# Mutating a minibinder against a RusA family endonuclease

The target was a RusA family crossover junction endodeoxyribonuclease from Eubacteriales.

Target sequence: MEAKFTIPGRAIPKARPRVTRAGYAYTPRTTQQFEQLVRIAYKNQCGNFEFPKGAPLLMNIEFCFEPPKSWPKQKREKAIQRKKYPTARPDLDNLWKAVADALNGIAYNDDSQIVAVTCRKVYGEKYRSNVQIATLNY

Starting minibinder sequence: DDEDEDEYMSILFRLLDIANEKFGEDSPQYQKLANLIFSFAMAASNNTDYSDEFKKVIRKVKKILRQ

Modelled complex:
Amino acid sequence: MEAKFTIPGRAIPKARPRVTRAGYAYTPRTTQQFEQLVRIAYKNQCGNFEFPKGAPLLMNIEFCFEPPKSWPKQKREKAIQRKKYPTARPDLDNLWKAVADALNGIAYNDDSQIVAVTCRKVYGEKYRSNVQIATLNY
Amino acid sequence: DDEDEDEYMSILFRLLDIANEKFGEDSPQYQKLANLIFSFAMAASNNTDYSDEFKKVIRKVKKILRQ
């Protein structure tokens, strides 16, 4: 059994800091809104499909980041071609936790069913996250 | 991150919260608005001009919230 879907937009880690008051406005997207977008994306692309209760699951996620706009065009193009990788925050463990927690009671009963996770941060043309969830074949 | 997409998404999610309060999470109105948010987010990820798409979405949202 397998579910695949794409989450458009910037991935937000589970414990994102709040907006600072020091005269600099951050974007208003929060962890709660990202998790809500995960659920919306899953339902739109996978419908009401739910993995069996207690089934051992594999989760595979590719987090695509846009290269910094401050980079020269050639550097940005190399990054999109996967010749450079994002090594700054956010951390992978906080990112996949946000996705996994969002899908509790939606894709599966509980994210404790996930027995293997593979994820990576990459550069791409646009922010998006590519998610695959599957029953363990073994 | 410097783009207006995050501001547009915040507005749409606030409107989704209103739809939830007014009609409930299982309502057709909530589901239609959620689908519009997803379609906007996908379109914005593939498009450099978000403002016209946002205006179209807001027109549809107004229609949904009036039901």

All structures and outcomes described here were computed predictions, untested by experiment.

## Design 1: Phe13His/Leu16Met

Both mutations lay in binder helix 1, where Phe13 rested against target Gln33, Gln36, Leu37 and Ile40, and Leu16 grazed target Gln36 and Ile40. There was reason to expect weaker binding from Phe13His/Leu16Met than from the starting design.

His13 retained only target Gln33, while Met16 stayed peripheral. Elsewhere, binder Asn35 lost its hydrogen bond to target Asn44. A polar ring probably suited this partly hydrophobic patch poorly. The starting design remained the running best.

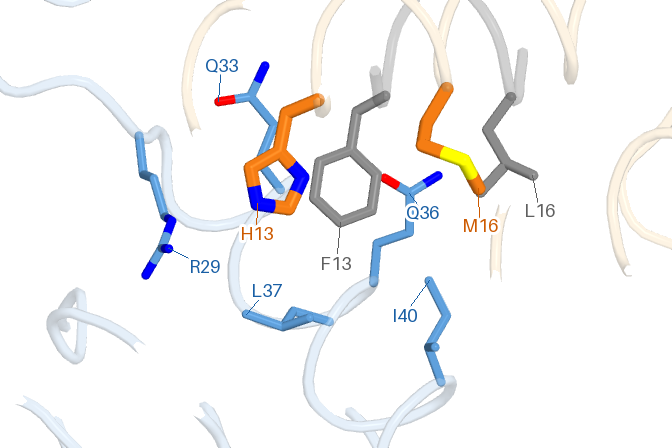
Phe13His/Leu16Met, with old side chains in gray, new ones in orange, and target Gln33, Gln36, Leu37 and Ile40 in blue. In every panel, a dashed line is a polar contact in that particular model; the text follows the consensus of the predictions, so the two can differ.

## Design 2: Gln31Asn/Asp52Lys

Binder Gln31 in helix 2 and Asp52 in helix 3 had no persistent contact with the target. The predicted interaction was essentially unaffected by Gln31Asn/Asp52Lys.

Neither replacement engaged the target, which may explain why even a charge reversal was tolerated. The mutations were not kept.

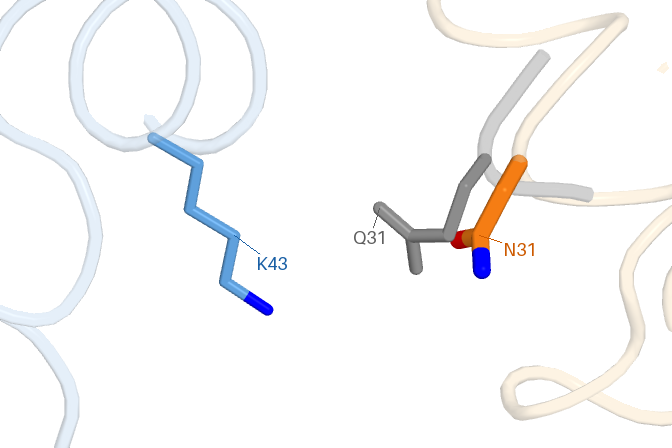
Gln31Asn, shown with target Lys43.

## Design 3: Asp1Gln/Phe38Ser

Binder Asp1 had no lasting partner, whereas Phe38 in helix 2 nestled among target Pro8, Ile40, Ala41, Asn44 and Gln45. With Asp1Gln/Phe38Ser introduced, the computed verdict for binding was severe impairment.

The binder could no longer be placed reliably. The likely cause was that a small, polar serine could not cover the surface vacated by the phenyl ring. The pair was discarded.

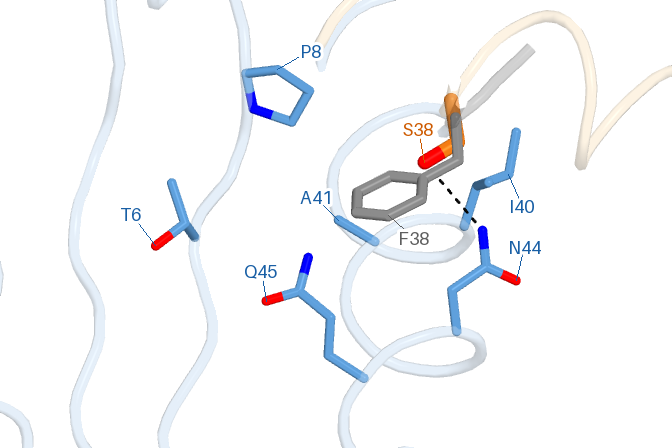
Phe38Ser, shown with target Pro8, Ile40, Ala41, Asn44 and Gln45.

## Design 4: Asp2Ile/Asp17Asn

In binder helix 1, Asp2 brushed target Lys69 and Asp17 just reached target Gln36. Modelled binding after Asp2Ile/Asp17Asn moved upward relative to the running best.

Ile2 lay lightly against target Arg10 and Tyr127, and Asn17 formed a hydrogen bond to target Gln36. The amide's ability to donate hydrogen bonds, the added hydrophobic surface or the reduced negative charge could each have helped. This design became the running best.

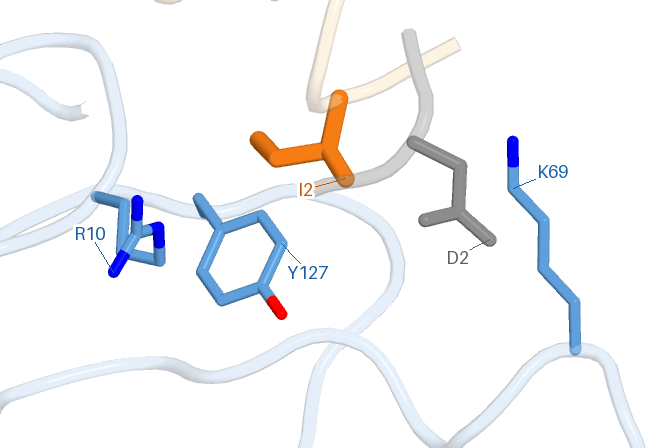
Asp2Ile, shown with target Arg10, Lys69 and Tyr127.

## Design 5: Asp4Lys/Asp6Gln

Early in binder helix 1, Asp4 skimmed target Tyr26, and Asp6 formed salt bridges with target Arg10 and Arg29. Judged against the running best, Asp4Lys/Asp6Gln conferred diminished predicted binding.

Neither new residue held a target contact. Removing negative charge near these arginines plausibly cost electrostatic attraction, and both aspartates were retained.

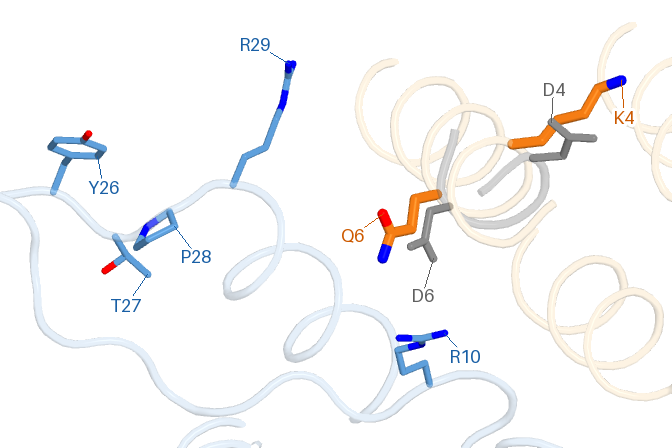
Asp4Lys/Asp6Gln, shown with target Arg10, Tyr26 and Arg29.

## Design 6: Glu3Val/Ala41Ser

Binder Glu3 in helix 1 made no regular contact, while binder Ala41 in helix 2 sat against target Pro8. Glu3Val/Ala41Ser was expected to make binding weaker.

Val3 remained free of the target and Ser41 still met Pro8, so the contacts did not explain the decline. A hydroxyl may have been unfavorable beside the nonpolar proline ring. Neither mutation was adopted.

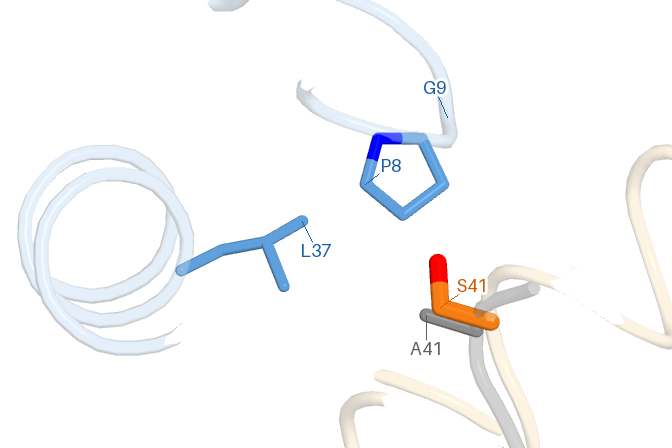
Binder Ala41Ser, shown with target Pro8, Gly9 and Leu37.

## Design 7: Phe13Tyr/Leu16Ile

Binder Phe13 covered target Gln33, Gln36, Leu37 and Ile40, with binder Leu16 at the edge of that patch. The modelled interaction suffered in the Phe13Tyr/Leu16Ile variant.

Tyr13 gained a hydrogen bond to the backbone of target Gln33 but lost Ile40, and binder Ile16 stayed marginal. The new bond perhaps failed to repay the cost of taking a hydroxyl out of water. The running best was unchanged.

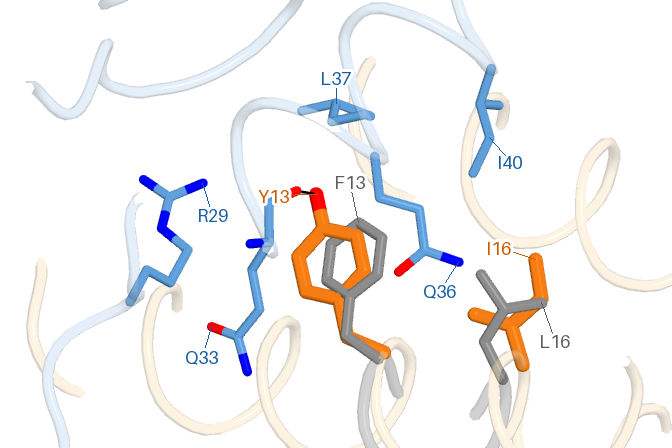
Phe13Tyr/Leu16Ile, shown with target Gln33, Gln36, Leu37 and Ile40.

## Design 8: Met9Ile/Phe13Tyr

Binder Met9 leaned on target Arg29, one helical turn from where binder Phe13 met the target helix. Once Met9Ile/Phe13Tyr was introduced, the verdict for predicted binding was a large impairment.

No dependable bound arrangement emerged. Tyr13 had accompanied a smaller decline in design 7, suggesting that exchanging flexible methionine for β-branched isoleucine added to the harm. Both mutations were dropped.

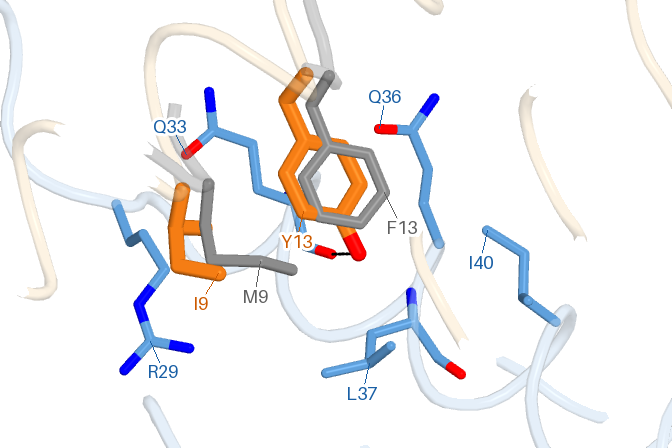
Met9Ile/Phe13Tyr, shown with target Arg29, Gln33, Gln36, Leu37 and Ile40.

## Design 9: Ala41Glu/Met42Glu

Ala41 and Met42, neighbors in binder helix 2, both pressed against target Pro8. Computed binding after Ala41Glu/Met42Glu moved sharply downward from the running best.

The glutamates still touched Pro8, and Glu41 also reached target Gly9, but binder Phe38 lost target Asn44 and Gln45. Carboxylates against a nonpolar surface were probably costly and may have shifted the helix. The pair was set aside.

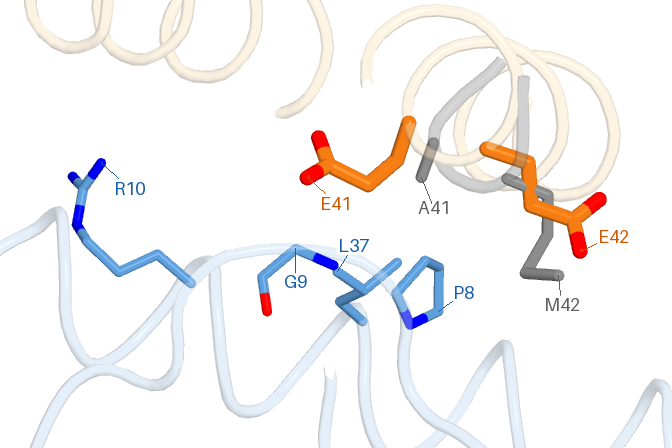
Binder Ala41Glu/Met42Glu, shown with target Pro8, Gly9, Arg10 and Leu37.

## Design 10: Glu5Tyr/Ser45Leu

Binder Glu5 in helix 1 grazed target Gly9, and Ser45 in helix 2 formed a hydrogen bond to target Arg128. Compared with the running best, Glu5Tyr/Ser45Leu conferred improved predicted binding.

Tyr5 settled onto target Gly9, and Leu45 against target Pro8 and Arg128. Binder Asn47 gained a backbone hydrogen bond to target Lys126, although binder Asn17 lost its bond to target Gln36 and Phe38 left target Pro8. Broader nonpolar coverage of the target's Pro8–Gly9 segment probably outweighed these losses. Both mutations joined Asp2Ile/Asp17Asn in the running best.

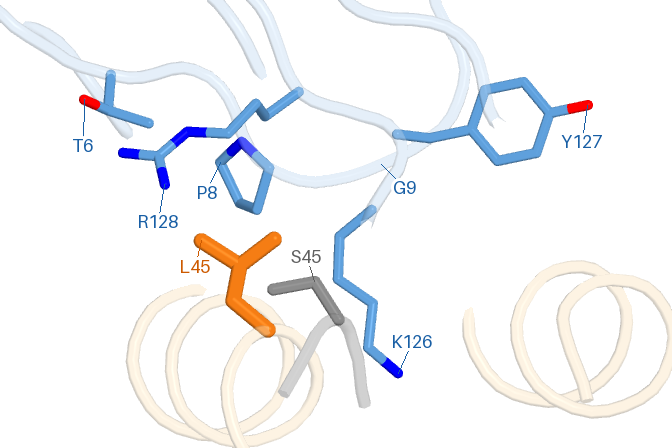
Ser45Leu, shown with target Pro8, Gly9, Lys126 and Arg128.

## Design 11: Phe13Leu/Gln31Asn

Binder Phe13 still lay across target Gln33, Gln36, Leu37 and Ile40, and binder Gln31 remained unengaged. There was reason to expect binding neither appreciably stronger nor weaker with Phe13Leu/Gln31Asn.

Leu13 touched only target Gln33 and Gln36, Asn31 found no partner, and binder Asn17 regained its bond to Gln36. Given the histidine and tyrosine results, nonpolar character appeared to matter more than aromaticity at position 13. The variant was not carried forward.

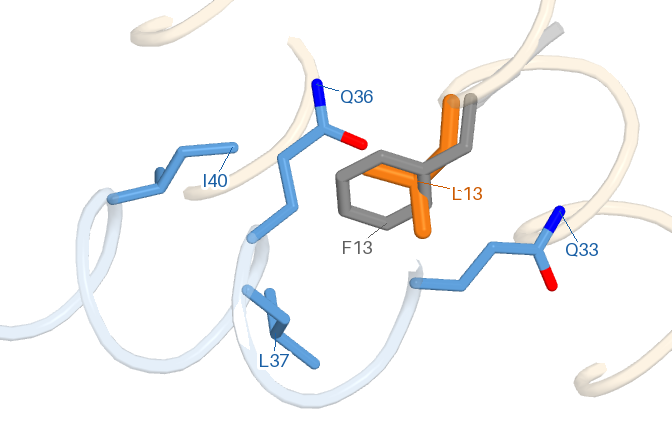
Phe13Leu, shown with target Gln33, Gln36, Leu37 and Ile40.

## Design 12: Asn35Ser/Tyr50Val

Binder Asn35 in helix 2 was hydrogen bonded to target Asn44, and Tyr50 in helix 3 to target Lys126. The predicted interaction with the Asn35Ser/Tyr50Val variant suffered.

Ser35 scarcely reached Asn44, and Val50 lost contact. Binder Asp6 also lost its salt bridge to target Arg10, and Asn47 its backbone bond to target Lys126. Serine was probably too short to substitute, while valine had no hydrogen-bonding side chain. The running best stood.

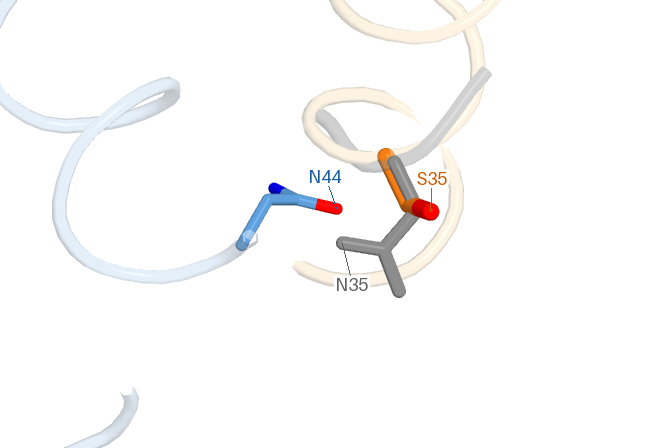
Asn35Ser, shown with target Asn44.

## Design 13: Tyr5Ile/Phe38Arg

Binder Tyr5 covered target Gly9, while Phe38 lay among target Ile40, Ala41, Asn44 and Gln45. With Tyr5Ile/Phe38Arg in place, the modelled verdict for binding was major impairment.

The binder's position on the target became uncertain. Arginine supplied bulk, but its charge was probably ill suited to the site of a phenyl ring, and losing Tyr5 may have contributed. Neither change was kept.

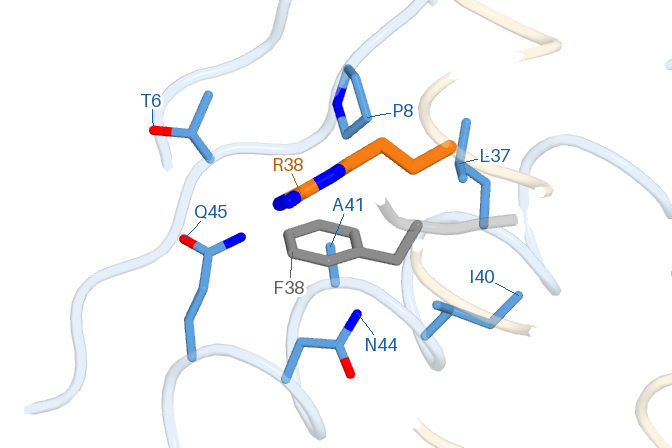
Phe38Arg, shown with target Ile40, Ala41, Asn44 and Gln45.

## Design 14: Ser10His/Ala41Tyr

Binder Ser10 in helix 1 lightly touched target Gln33, and binder Ala41 abutted target Pro8. Predicted binding after Ser10His/Ala41Tyr fell far below that of the running best.

His10 formed a hydrogen bond to Gln33 and Tyr41 still met Pro8, but binder Tyr5 came off target Gly9. A bulky ring at position 41 may have prevented close approach, though the histidine's effect could not be separated. The design was discarded.

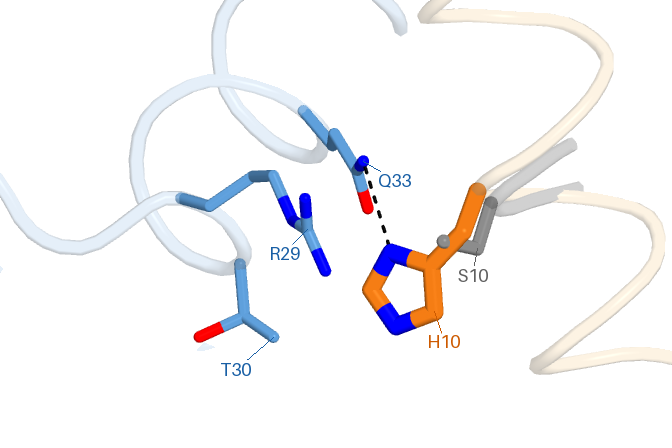
Ser10His, shown with target Arg29, Thr30 and Gln33.

## Design 15: Phe13Leu/Leu45Asp

Binder Phe13 spanned the target patch from Gln33 to Ile40, and Leu45 rested on target Pro8 and Arg128. Judged against the running best, Phe13Leu/Leu45Asp conferred greatly diminished computed binding.

Leu13 kept only target Gln33, and Asp45 touched target Lys126 in place of Pro8 and Arg128. Because Phe13Leu had been tolerated in design 11, replacing hydrophobic Leu45 with a short, charged residue was the likelier cause. The pair was not retained.

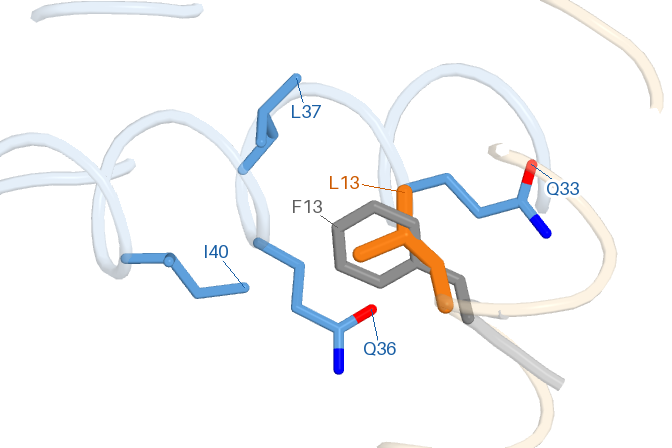
Phe13Leu, shown with target Gln33, Gln36, Leu37 and Ile40.

## Design 16: Arg14Leu/Phe38Pro

Binder Arg14 in helix 1 lacked a stable partner, whereas Phe38 engaged target Ile40, Ala41, Asn44 and Gln45. Arg14Leu/Phe38Pro was expected to make binding much weaker.

The complex was too uncertain for contacts to be assigned. Proline removed the aromatic surface and, lacking a backbone amide hydrogen, may also have distorted helix 2. The running best was unchanged.

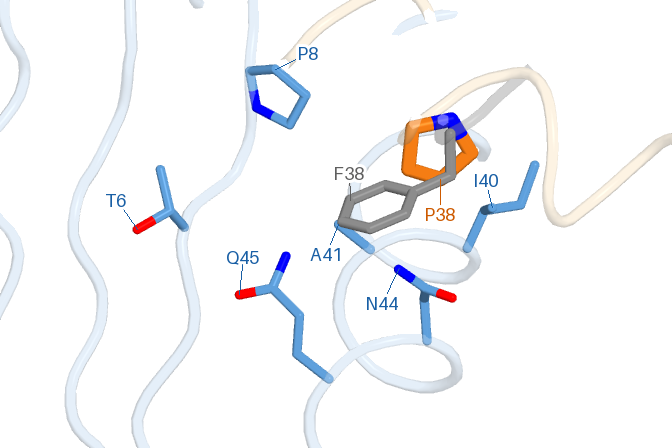
Phe38Pro, shown with target Ile40, Ala41, Asn44 and Gln45.

## Design 17: Tyr5Phe/Leu45Ala

Binder Tyr5 lay on target Gly9, and Leu45 bridged target Pro8 and Arg128. The computed interaction suffered with Tyr5Phe/Leu45Ala.

Phe5 preserved the Gly9 contact, but Ala45 reached only Pro8, and binder Asn47 lost its backbone bond to target Lys126. Position 45 seemed to need size as well as nonpolar character, although the missing tyrosine hydroxyl could also have mattered. Neither mutation was adopted.

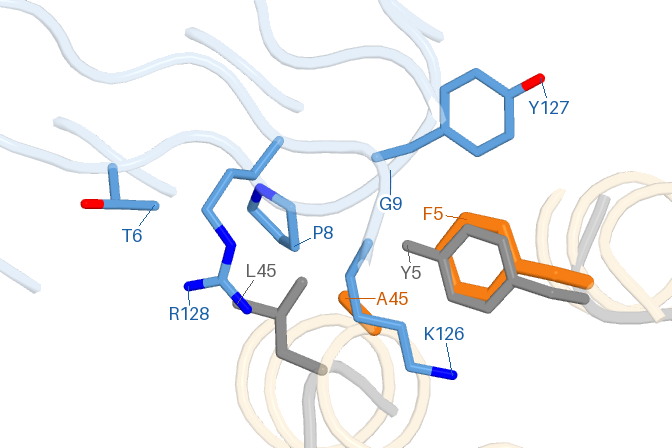
Tyr5Phe/Leu45Ala, shown with target Pro8, Gly9, Lys126 and Arg128.

## Design 18: Asp1Glu/Phe38Gln

The binder's terminal Asp1 brushed target Lys69, while Phe38 occupied its site on target Ile40, Ala41, Asn44 and Gln45. When Asp1Glu/Phe38Gln was introduced, the predicted verdict for binding was severe impairment.

Glu1 formed a salt bridge with Lys69, but Gln38 held only Ile40 and Asn44, and binder Leu45 lost target Arg128. An ion pair at the chain end apparently could not offset the loss of the phenyl ring. Both changes were dropped.

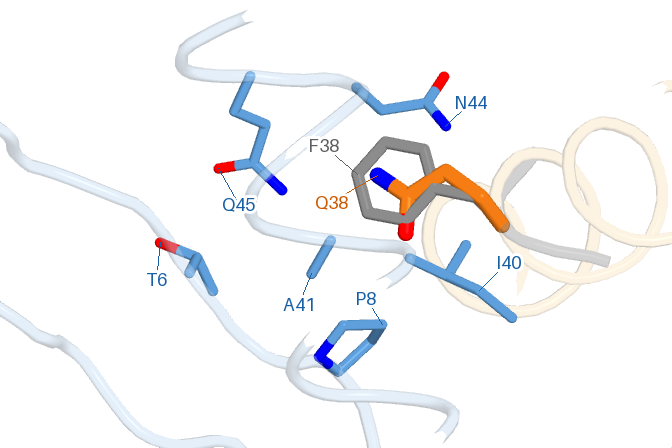
Phe38Gln, shown with target Ile40, Ala41, Asn44 and Gln45.

## Design 19: Tyr30Gln/Ala44Glu

In binder helix 2, Tyr30 made glancing contact with target Gln36, as did Ala44 with target Lys126. Relative to the running best, modelled binding after Tyr30Gln/Ala44Glu moved downward.

Glu44 gained a salt bridge to Lys126, but Gln30 made no lasting contact and binder Tyr5 left target Gly9. Binder Asn47 exchanged its backbone bond to Lys126 for a different hydrogen bond to that residue. The ion pair may have come at the expense of packing elsewhere, and the mutations were not kept.

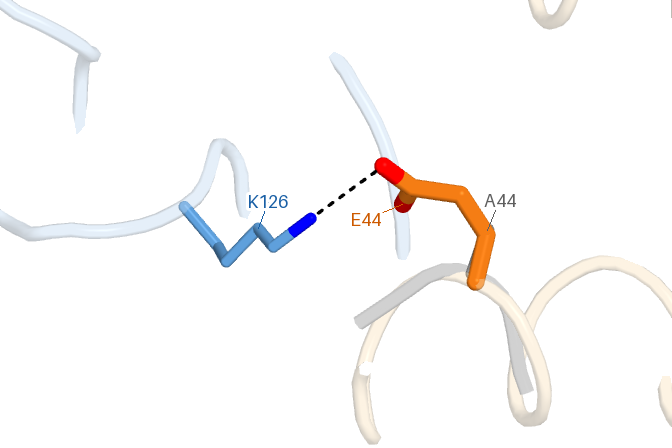
Ala44Glu, shown with target Lys126.

## The final design: Asp2Ile/Glu5Tyr/Asp17Asn/Ser45Leu

Design 10 was the best overall, with a confidently modelled interface and far better predicted binding than the starting design.

Final sequence: DIEDYDEYMSILFRLLNIANEKFGEDSPQYQKLANLIFSFAMAALNNTDYSDEFKKVIRKVKKILRQ

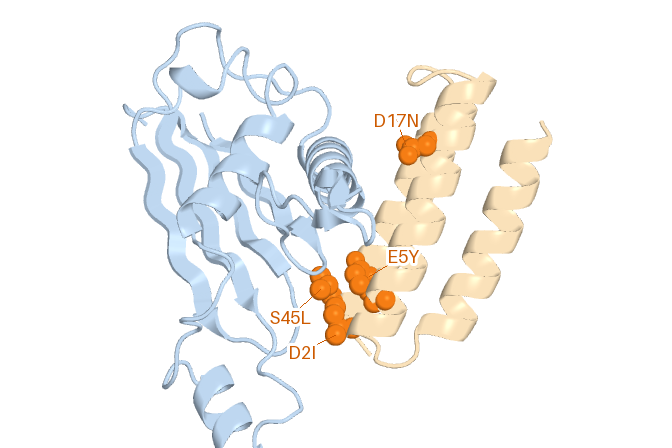
The final complex, with the target in pale blue, the binder in pale orange and the Asp2Ile/Glu5Tyr/Asp17Asn/Ser45Leu side chains as orange spheres.

## What the predictions favored

Because mutations came in pairs, preferences at single positions remained inferences. Against the target helix, the predictions favored nonpolar binder side chains: Phe38 on target Ile40, Ala41, Asn44 and Gln45, and Phe13 on target Gln33, Gln36, Leu37 and Ile40. Every design that replaced Phe38 fared far worse, whereas position 13 tolerated leucine. Binder Met9 and Ala34 completed this surface, meeting target Leu37 and Ile40 respectively.

Around target Pro8 and Gly9, the favored binder residues were a small alanine at 41, a nonpolar methionine at 42, a hydrophobic side chain of leucine's size at 45 and an aromatic ring at 5. At the rim, binder Ile2 rested on target Tyr127, and acidic Asp6 paired with target Arg10. Hydrogen bonds linked binder Asn35 to target Asn44, and binder Asn47 and Tyr50 to target Lys126.

The predictions disfavored added polarity or charge at binder positions 13, 38, 41, 42 and 45, bulk at 41, proline at 38, and removal of the polar contacts at 6, 35 and 50. A new hydrogen bond or salt bridge did not rescue designs that disturbed the packing at positions 5, 38 or 45.